The starting design is an antibody Fv that sits against a largely helical surface of a MerR family transcriptional regulator from Polaribacter.

Target sequence: MEYNIIASPLANSTYLQNIDYLEMHWSEKEVINFITKVSDIIIILKLSPETFKKWEKDKTIHKVEVLKQITLYYQIATKDVELLLFFNNLQDPNKLNEFLQ

Starting design: VH: QVKLVESGGGVVQPGRSLRLSCEASGFTFSDYDMHWVRQAPGKGLEWVAVIRRRGAIKYYADSVKGRFTISRDNSKNTVFMQMDSLRAEDTAVYYCHRRNSNYDDGNLYWGQGTLVTVSS VL: DIQMTQSPSTLSASVGDRVTITCRASQFLFLGLAWYQQKPGKAPKLLIYKDSNLKSGVPSRFSGSGSETHFTLTISSLQPDDVATYYCQELNFPYSTFGQGTKVEIK

Co-folded model of the target and the binder:
């Protein structure tokens, strides 16, 4: 079975915000790496969305490290994988709870 | 209404330089990334360069890297491209192209283009 | 680098025919793809943005479909005014890669 990938408004905005962050504080190489790794992860999610760890605070949510500094949170539904947000790991961890709950 | 007007094209010999300008109006220029896209006679569209809205971050196609420099002056709503060490292969219509940072709203605009001919 | 493969390169069809043009990306296009029509001496004209959204003022015989890495532009009933070259553009960041183009002709 192949899942449909759906990006929430928050996932779209945090995707772009993290590109801005990587441009500001890292390099073109890190930007390209981020984009490529997101693509690779999405290919995996389409076929095997259970591959990555569950989030400790809500076992219905999965997480996967895209880069050392950025983590993707997502949920699995019947036919869909919903991308919830790309979290910059240098932020206050309590902000993650605010976004997802 | 969004309007992009390119200028500065012309006929030059190989090895010479040109400076292209694109004057923008009808939107908050400093909020948008600006691109140059070119099209050689009878050929397809080729992306050339982008300058990010803040003006410090720039990306180039490999075919022009080291020879072309994109810049912007947000106070004049203008994007520039300095083209050095021009080659015959650079002969093309050069389009100014606006993409916004939110790619889902259809704000993909083009100027009319300016012709650059590099020939001896 | 993202590569965009557009096919066919040339397409000849009769008025009223259903026409299909495809683009394939070498990577997942998270932010989607746009389709353009270009007539000689003119700038590209936006037809479809973010895969399937019809730009205002574009005839309803144009439609876009697909997602991720495989995208299709369809003209449901080809008209003489549709003679043009068509391009896809990936909307991923930071680069902007175009397909090679499809020239559509009336036969």
């Amino acid at each position: 079975m192949e899942y449909n990938i759906i990006a929430s408004p928050l996932a779209n905005s945090t995707y772009l915000q993290n590109i801005d962050y990587l441009e500001m504080h890292w390099s073109e190489k890190e930007v390209i790496n981020f984009i490529t790794k997101v693509s690779d992860i999405i290919i995996i999610l389409k076929l095997s969305p259970e591959t990555f760890k569950k989030w400790e605070k809500d076992k219905t949510i999965h997480k996967v490290e895209v880069l050392k500094q950025i983590t993707l949170y997502y949920q699995i539904a019947t036919k869909d994988v919903e991308l919830l947000l790309f979290f910059n790991n240098l932020q206050d961890p309590n902000k993650l709870n605010e976004f997802l709950q | 209404q969004v309007k992009l007007v390119e200028s500065g094209g012309g006929v030059v010999q190989p090895g010479r330089s040109l400076r292209l300008s694109c004057e923008a109006s009808g939107f908050t220029f400093s909020d948008y990334d600006m691109h140059w896209v070119r099209q050689a006679p009878g050929k397809g569209l080729e992306w050339v360069a982008v300058i990010r809205r803040r003006g410090a971050i720039k990306y180039y196609a490999d075919s022009v890297k080291g020879r072309f420099t994109i810049s912007r002056d947000n106070s004049k709503n203008t994007v520039f491209m300095q083209m050095d060490s021009l080659r015959a292969e650079d002969t093309a219509v050069y389009y100014c192209h606006r993409r916004n940072s939110n790619y889902d709203d259809g704000n993909l605009y083009w100027g009319q283009g300016t012709l650059v001919t590099v020939s001896s | 680098d993202i590569q965009m493969t557009q096919s066919p390169s040339t397409l000849s069809a009769s008025v009223g025919d259903r026409v299909t043009i495809t683009c394939r990306a070498s990577q997942f296009l998270f932010l989607g793809l746009a389709w353009y029509q270009q007539k000689p001496g003119k700038a590209p004209k936006l037809l479809i943005y973010k895969d399937s959204n019809l730009k205002s003022g574009v005839p309803s015989r144009f439609s876009g479909s697909g997602s991720e890495t495989h995208f299709t532009l369809t003209i449901s009933s080809l008209q003489p005014d549709d003679v043009a070259t068509y391009y896809c553009q990936e909307l991923n960041f930071p680069y902007s890669t175009f397909g090679q183009g499809t020239k559509v002709e009336i036969k």

Every structure and outcome here comes from computational prediction and scoring of the interface, not from measurement. HC and LC mark the antibody's heavy and light chains, each numbered sequentially.

HC Arg52 and Arg53 form salt bridges with an acidic patch, target Asp20 and Glu23. The light chain lays its CDR-L1 and CDR-L3 loops over mostly hydrophobic residues, including target Tyr15, Ile32, Ile35 and Ile42. Each candidate is made from the parent, the best design so far, and compared with it.

## Candidate 1

HC Tyr59 hydrogen-bonds to target Glu23, LC Leu31 packs against target Tyr15 and Leu16, and LC Asn92 grazes that same tyrosine. What does HC Tyr59Val + LC Leu31Ser + LC Asn92Val do to binding?

Prediction: It impairs modelled binding, and the parent stays.

The antibody shifts, and the three new side chains only brush the target. Shrinking two contact residues probably costs packing as well as the hydrogen bond, though no single mutation can be blamed.

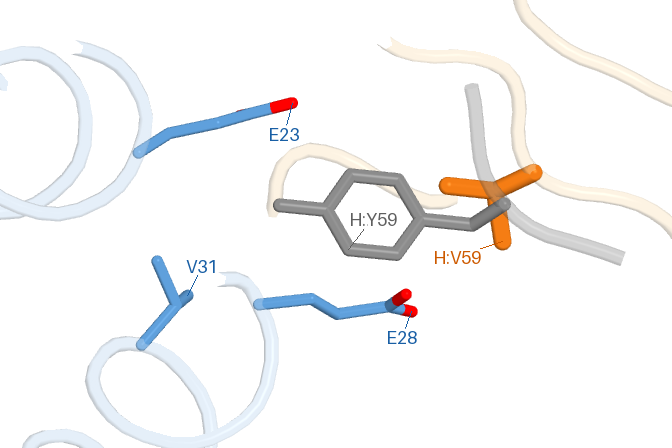
HC Tyr59Val with target Glu23, Glu28 and Val31, showing the old side chain in gray, the new in orange and the target's residues in blue. The close-ups each come from a single predicted structure, whose polar contacts are dashed; the discussion ignores those that don't recur across predictions.

## Candidate 2

In CDR-L1, LC Phe28 rests on target Ile42 and makes a backbone hydrogen bond to Ser39. Is the LC Phe28Trp variant the better binder?

Prediction: No, it is predicted to be comparable, so the parent stays.

Tryptophan keeps both interactions and adds packing against target Ile5 and Ser39, while LC Phe93 loses target Val31. The site seems to accept a larger ring without rewarding it.

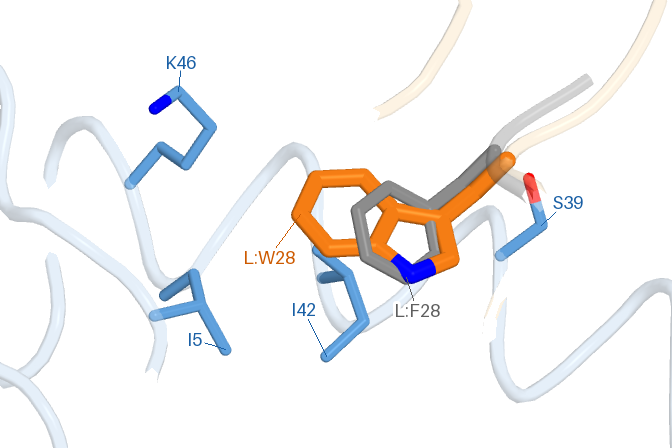
LC Phe28Trp with target Ile5, Ser39 and Ile42.

## Candidate 3

Further along CDR-L1, LC Leu31 lies against target Tyr15 and Leu16. Is LC Leu31Phe bad news for binding?

Prediction: No, good news: predicted binding rises, and this becomes the parent.

Phenylalanine keeps both partners and reaches target Asn12. Elsewhere, LC Phe30 gains target Val38, LC Glu68 gains target Asn4 and Ile5, and LC Phe93 leaves target Glu23. A broad ring probably covers this stretch of helix more fully than leucine does.

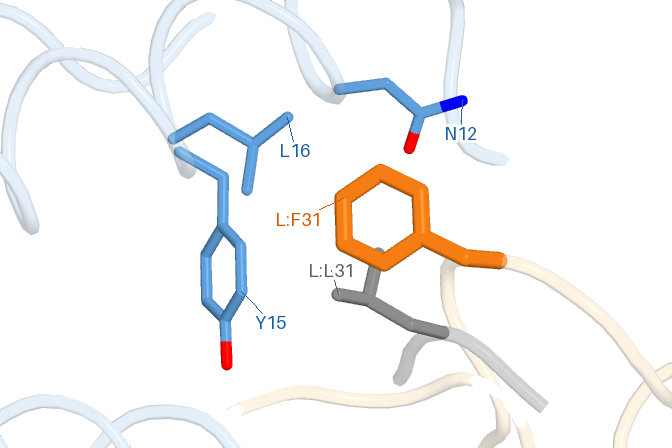
LC Leu31Phe with target Asn12, Tyr15 and Leu16.

## Candidate 4

HC Tyr59 hydrogen-bonds to target Glu23, HC Tyr103 touches target Leu16, and LC Phe93 meets target Ile19. Is HC Tyr59Ser + HC Tyr103Leu + LC Phe93Leu likely to gain or lose affinity?

Prediction: It is expected to lose a great deal, and is set aside.

LC Leu93 still meets target Ile19, but neither new HC residue holds a lasting contact. Those losses are a plausible cause, although all three rings disappear together.

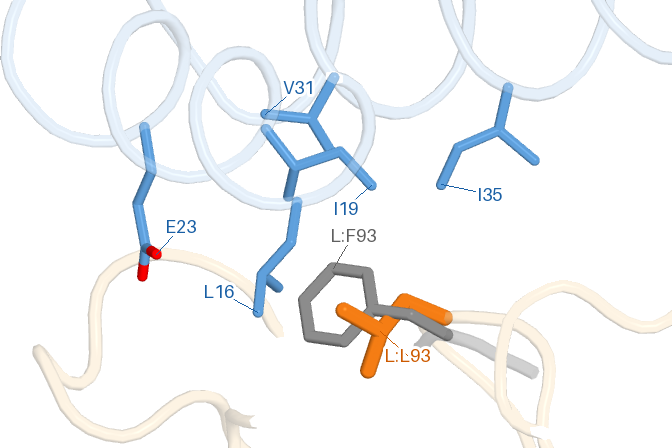
LC Phe93Leu with target Ile19, Val31 and Ile35.

## Candidate 5

LC Phe30 nestles among target Ala7, Tyr15, Val38, Ile42, Leu83 and Phe86. What does LC Phe30Leu do to binding?

Prediction: It weakens computed binding, so phenylalanine stays.

Leucine retains only target Tyr15. This hydrophobic pocket, built from helices and strands, appears to need the reach and flat surface of an aromatic ring.

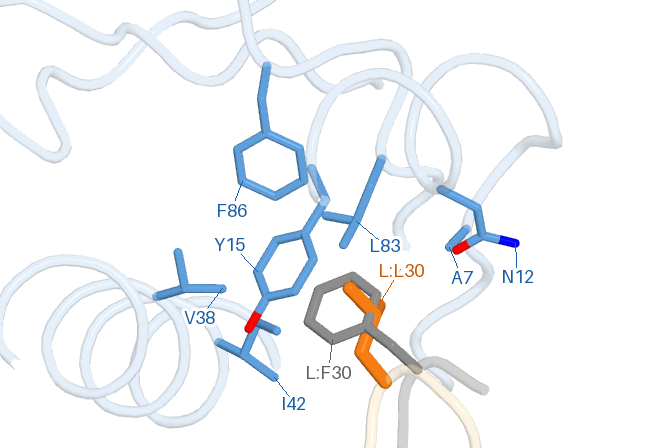
LC Phe30Leu with target Ala7, Tyr15, Leu83 and Phe86.

## Candidate 6

In the parent, LC Phe28 touches target Ile5 and Ile42, while LC Phe31 covers target Asn12, Tyr15 and Leu16. Does LC Phe28Leu + LC Phe31Tyr make a better binder?

Prediction: No, it is predicted to be far worse, and the parent stands.

No reliable placement emerges, so there are no new contacts to interpret. Removing one ring, adding a hydroxyl to the other, or both could be responsible.

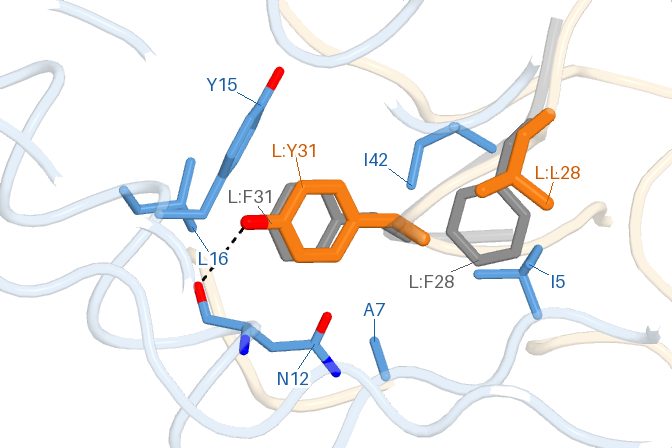
LC Phe28Leu + LC Phe31Tyr with target Ile5, Tyr15, Leu16 and Ile42.

## Candidate 7

HC Ser101 in CDR-H3 and LC Asn53 in CDR-L2 have no consistent target partner, while LC Phe28 touches target Ile5 and Ile42. Does HC Ser101Leu + LC Phe28Tyr + LC Asn53Glu spell trouble for binding?

Prediction: No, modelled binding improves, and all three mutations enter the parent.

HC Leu101 now packs against target Leu16 and Ile19. LC Tyr28 lies on target Ser39 and Ile42, with a backbone hydrogen bond to the serine, while LC Glu53 remains unengaged. Covering hydrophobic surface with leucine is an attractive explanation, but its share is not isolated.

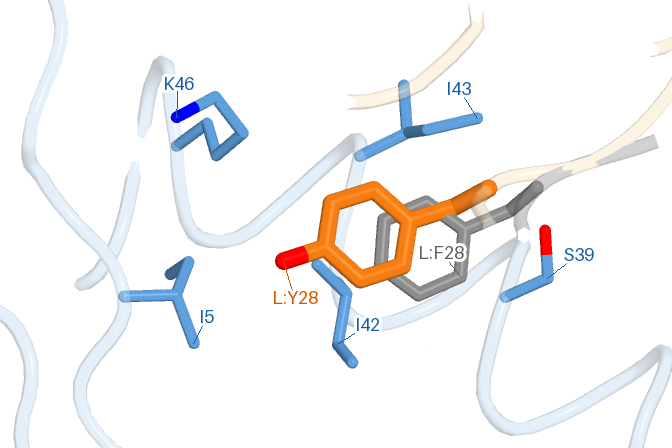
LC Phe28Tyr with target Ile5, Ser39 and Ile42, the old binder laid onto the new pose.

## Candidate 8

In CDR-L3, LC Tyr95 leans on target Ile32. Should LC Tyr95Arg raise or lower affinity?

Prediction: Affinity is expected to fall, and tyrosine stays.

Arginine forms a salt bridge with target Glu28 but gives up the isoleucine. Charged groups must shed water to pair, so the bridge may not repay the lost hydrophobic packing.

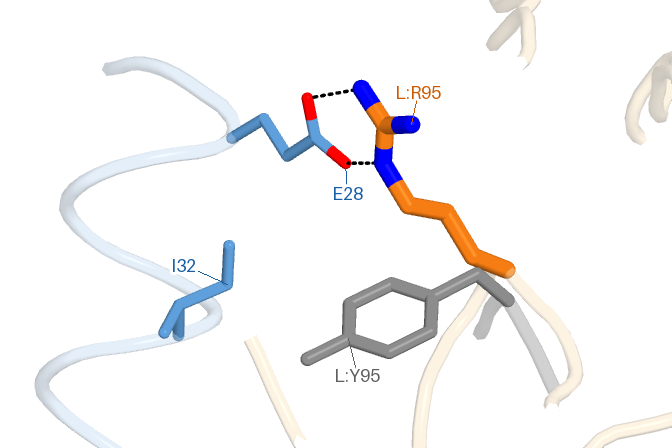
LC Tyr95Arg with target Glu28 and Ile32.

## Candidate 9

LC Tyr28 packs against target Ser39 and Ile42 and makes its backbone hydrogen bond. How does LC Tyr28Lys affect binding?

Prediction: It severely impairs predicted binding, and the parent is kept.

Lysine merely grazes target Ile43, the antibody moves, and LC Phe30 loses target Tyr15. A flexible, charged chain probably cannot seat the loop on this helix as a ring does.

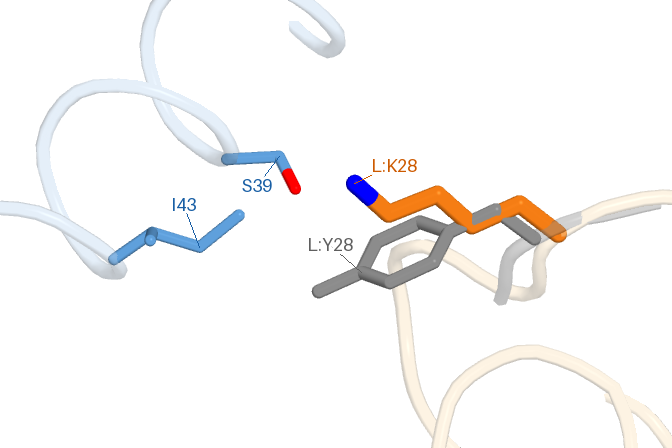
LC Tyr28Lys with target Ser39 and Ile43, the old binder laid onto the new pose.

## Candidate 10

LC Tyr28 sits on target Ser39 and Ile42, LC Ser52 has no stable contact, and LC Phe93 now touches target Ile32 and Ile35. Does LC Tyr28Phe + LC Ser52Thr + LC Phe93Ile improve on the parent?

Prediction: No, it is predicted to bind less well, and is dropped.

LC Phe28 touches target Ile5 and Ile42 without the backbone hydrogen bond, LC Ile93 turns to target Ile19, and LC Thr52 finds no partner. The mutations together may loosen the hold along the target helix from Ile32 to Ser39.

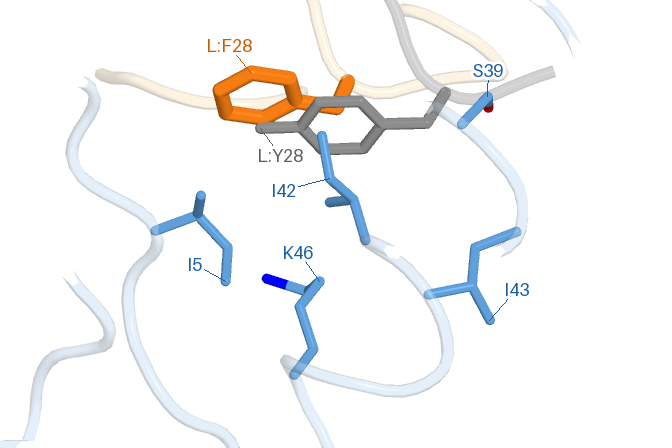
LC Tyr28Phe with target Ile5, Ser39 and Ile42.

## Candidate 11

HC Ile57 in CDR-H2 touches target Glu23, and LC Phe30 contacts target Ala7, Tyr15, Ile42 and Phe86. Is HC Ile57Val + LC Phe30Tyr bad news for binding?

Prediction: No, computed binding rises, and both mutations are carried forward.

Valine keeps the same contact. LC Tyr30 hydrogen-bonds to target Asn12 and packs among target Tyr15, Val38, Ile42, Leu83 and Phe86. A pocket-filling ring with a satisfied hydroxyl could explain the gain, although neither mutation is tested alone.

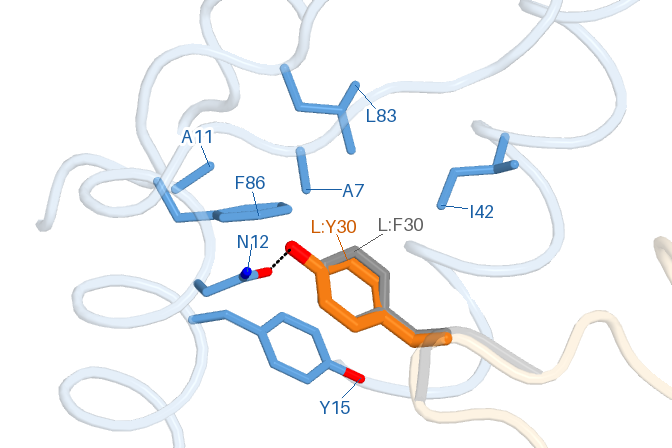
LC Phe30Tyr with target Asn12, Tyr15, Ile42 and Phe86.

## Candidate 12

In CDR-L3, LC Pro94 rests against target Val31. Is the LC Pro94Tyr variant likely to gain or lose affinity?

Prediction: It is expected to lose heavily, so proline stays.

Tyrosine packs against target Ile19 and hydrogen-bonds to target Glu23, but HC Leu101 and HC Tyr59 lose their packing on those very residues. The large ring may displace its neighbours, and the loop may miss proline's rigidity.

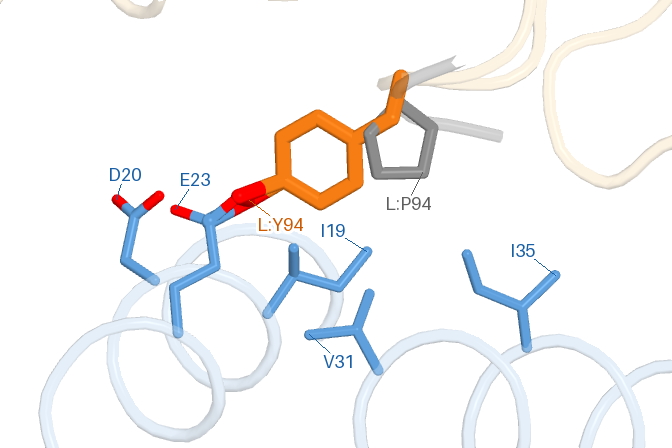
LC Pro94Tyr with target Ile19, Glu23 and Val31.

## Candidate 13

HC Arg54 forms a salt bridge with target Asp20, HC Tyr59 hydrogen-bonds to target Glu23, and LC Tyr28 covers target Ser39, Ile42 and Ile43. What does HC Arg54Gln + HC Tyr59Ala + LC Tyr28Lys do to binding?

Prediction: It greatly weakens modelled binding, and the parent remains.

The complex has no trustworthy arrangement from which to read contacts. LC Tyr28Lys is already very damaging alone in an earlier parent, so the cost of the HC mutations is unclear.

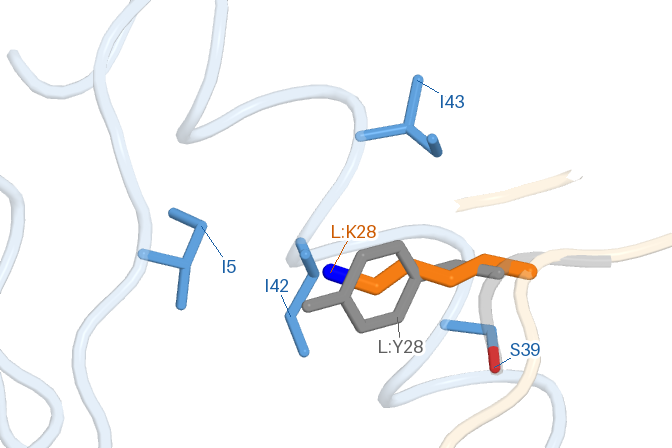
LC Tyr28Lys with target Ser39, Ile42 and Ile43, the variant laid onto the parent's pose.

## Candidate 14

In CDR-H2, HC Tyr59 packs against target Glu23 and Glu28 and hydrogen-bonds to the former. Is the HC Tyr59Phe variant the stronger binder?

Prediction: No, it is predicted to be much weaker, and tyrosine is kept.

Only a hydroxyl is removed, yet the antibody can no longer be placed reliably. The hydrogen bond is probably an anchor, which fits the setbacks in the candidates carrying valine, serine or alanine here.

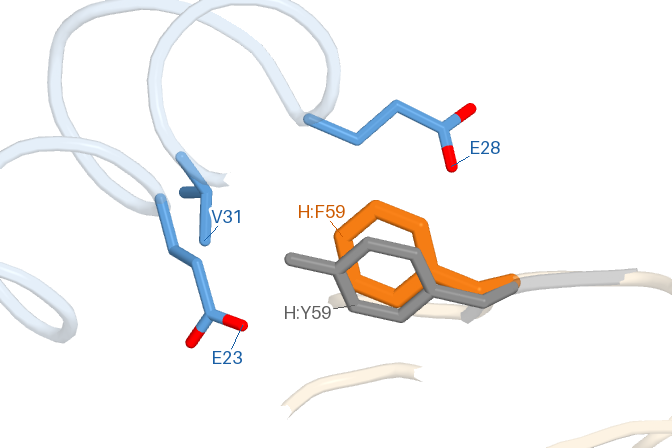
HC Tyr59Phe with target Glu23, Glu28 and Val31, the variant laid onto the parent's pose.

## Candidate 15

LC Asn92 skims target Tyr15, Ile35 and Ser39, while LC Phe93 packs against target Ile32 and Ile35. Does LC Asn92Gln + LC Phe93His hurt binding?

Prediction: No, the news is neutral: predicted binding is about the same, and the parent stays.

Both new residues pack against target Ile35. Histidine preserves a flat ring, and the longer glutamine may offset the lost contact with target Ile32.

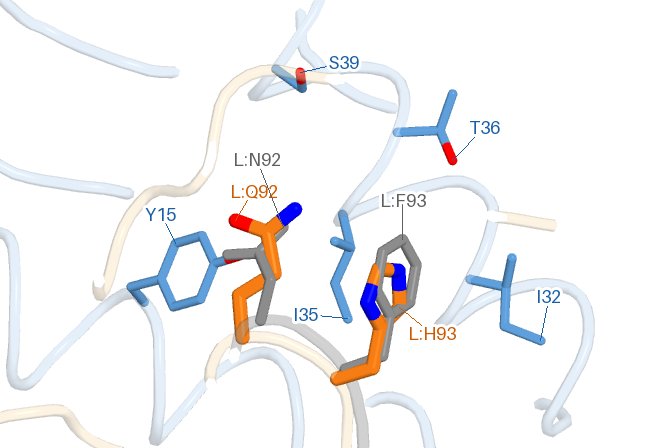
LC Asn92Gln + LC Phe93His with target Tyr15, Ile32, Ile35 and Ser39.

## What the target wants

The best design is candidate 11, which carries HC Ile57Val + HC Ser101Leu + LC Phe28Tyr + LC Phe30Tyr + LC Leu31Phe + LC Asn53Glu. It is predicted to bind far better than the starting design, with a confidently modelled interface.

Final design: VH: QVKLVESGGGVVQPGRSLRLSCEASGFTFSDYDMHWVRQAPGKGLEWVAVIRRRGAVKYYADSVKGRFTISRDNSKNTVFMQMDSLRAEDTAVYYCHRRNLNYDDGNLYWGQGTLVTVSS VL: DIQMTQSPSTLSASVGDRVTITCRASQYLYFGLAWYQQKPGKAPKLLIYKDSELKSGVPSRFSGSGSETHFTLTISSLQPDDVATYYCQELNFPYSTFGQGTKVEIK

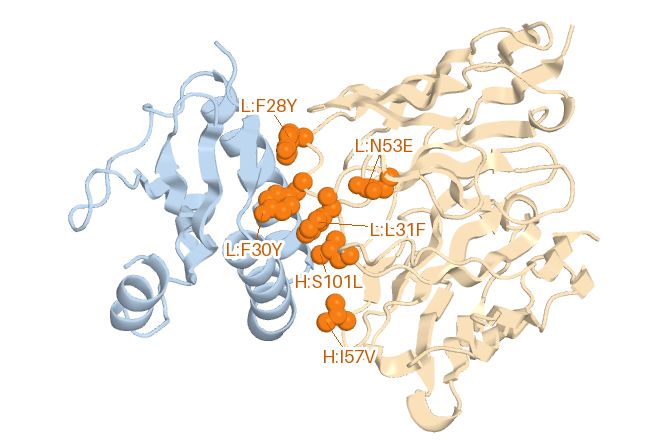
The whole final complex, with the target pale blue, the binder pale orange and the side chains that differ from the start as orange spheres.

On the target's hydrophobic face, the predictions favor three aromatic residues in CDR-L1. LC position 28 accepts several rings against target Ser39 and Ile42, with tyrosine in the best design. LC Tyr30 fills the pocket and hydrogen-bonds to target Asn12, while LC Phe31 covers target Tyr15 and Leu16. HC Leu101 extends this nonpolar cover, supported by LC Pro94 and Tyr95. LC position 93 appears to tolerate histidine in place of phenylalanine, at least beside LC Gln92.

At the acidic patch, the favored design keeps HC Arg52, Arg53 and Arg54 around target Asp20, and the hydroxyl of HC Tyr59 on target Glu23. The predictions argue against removing that hydroxyl, trading the CDR-L1 rings for smaller or charged side chains, putting a bulky ring at LC position 94, or exchanging the packing of LC Tyr95 for a salt bridge.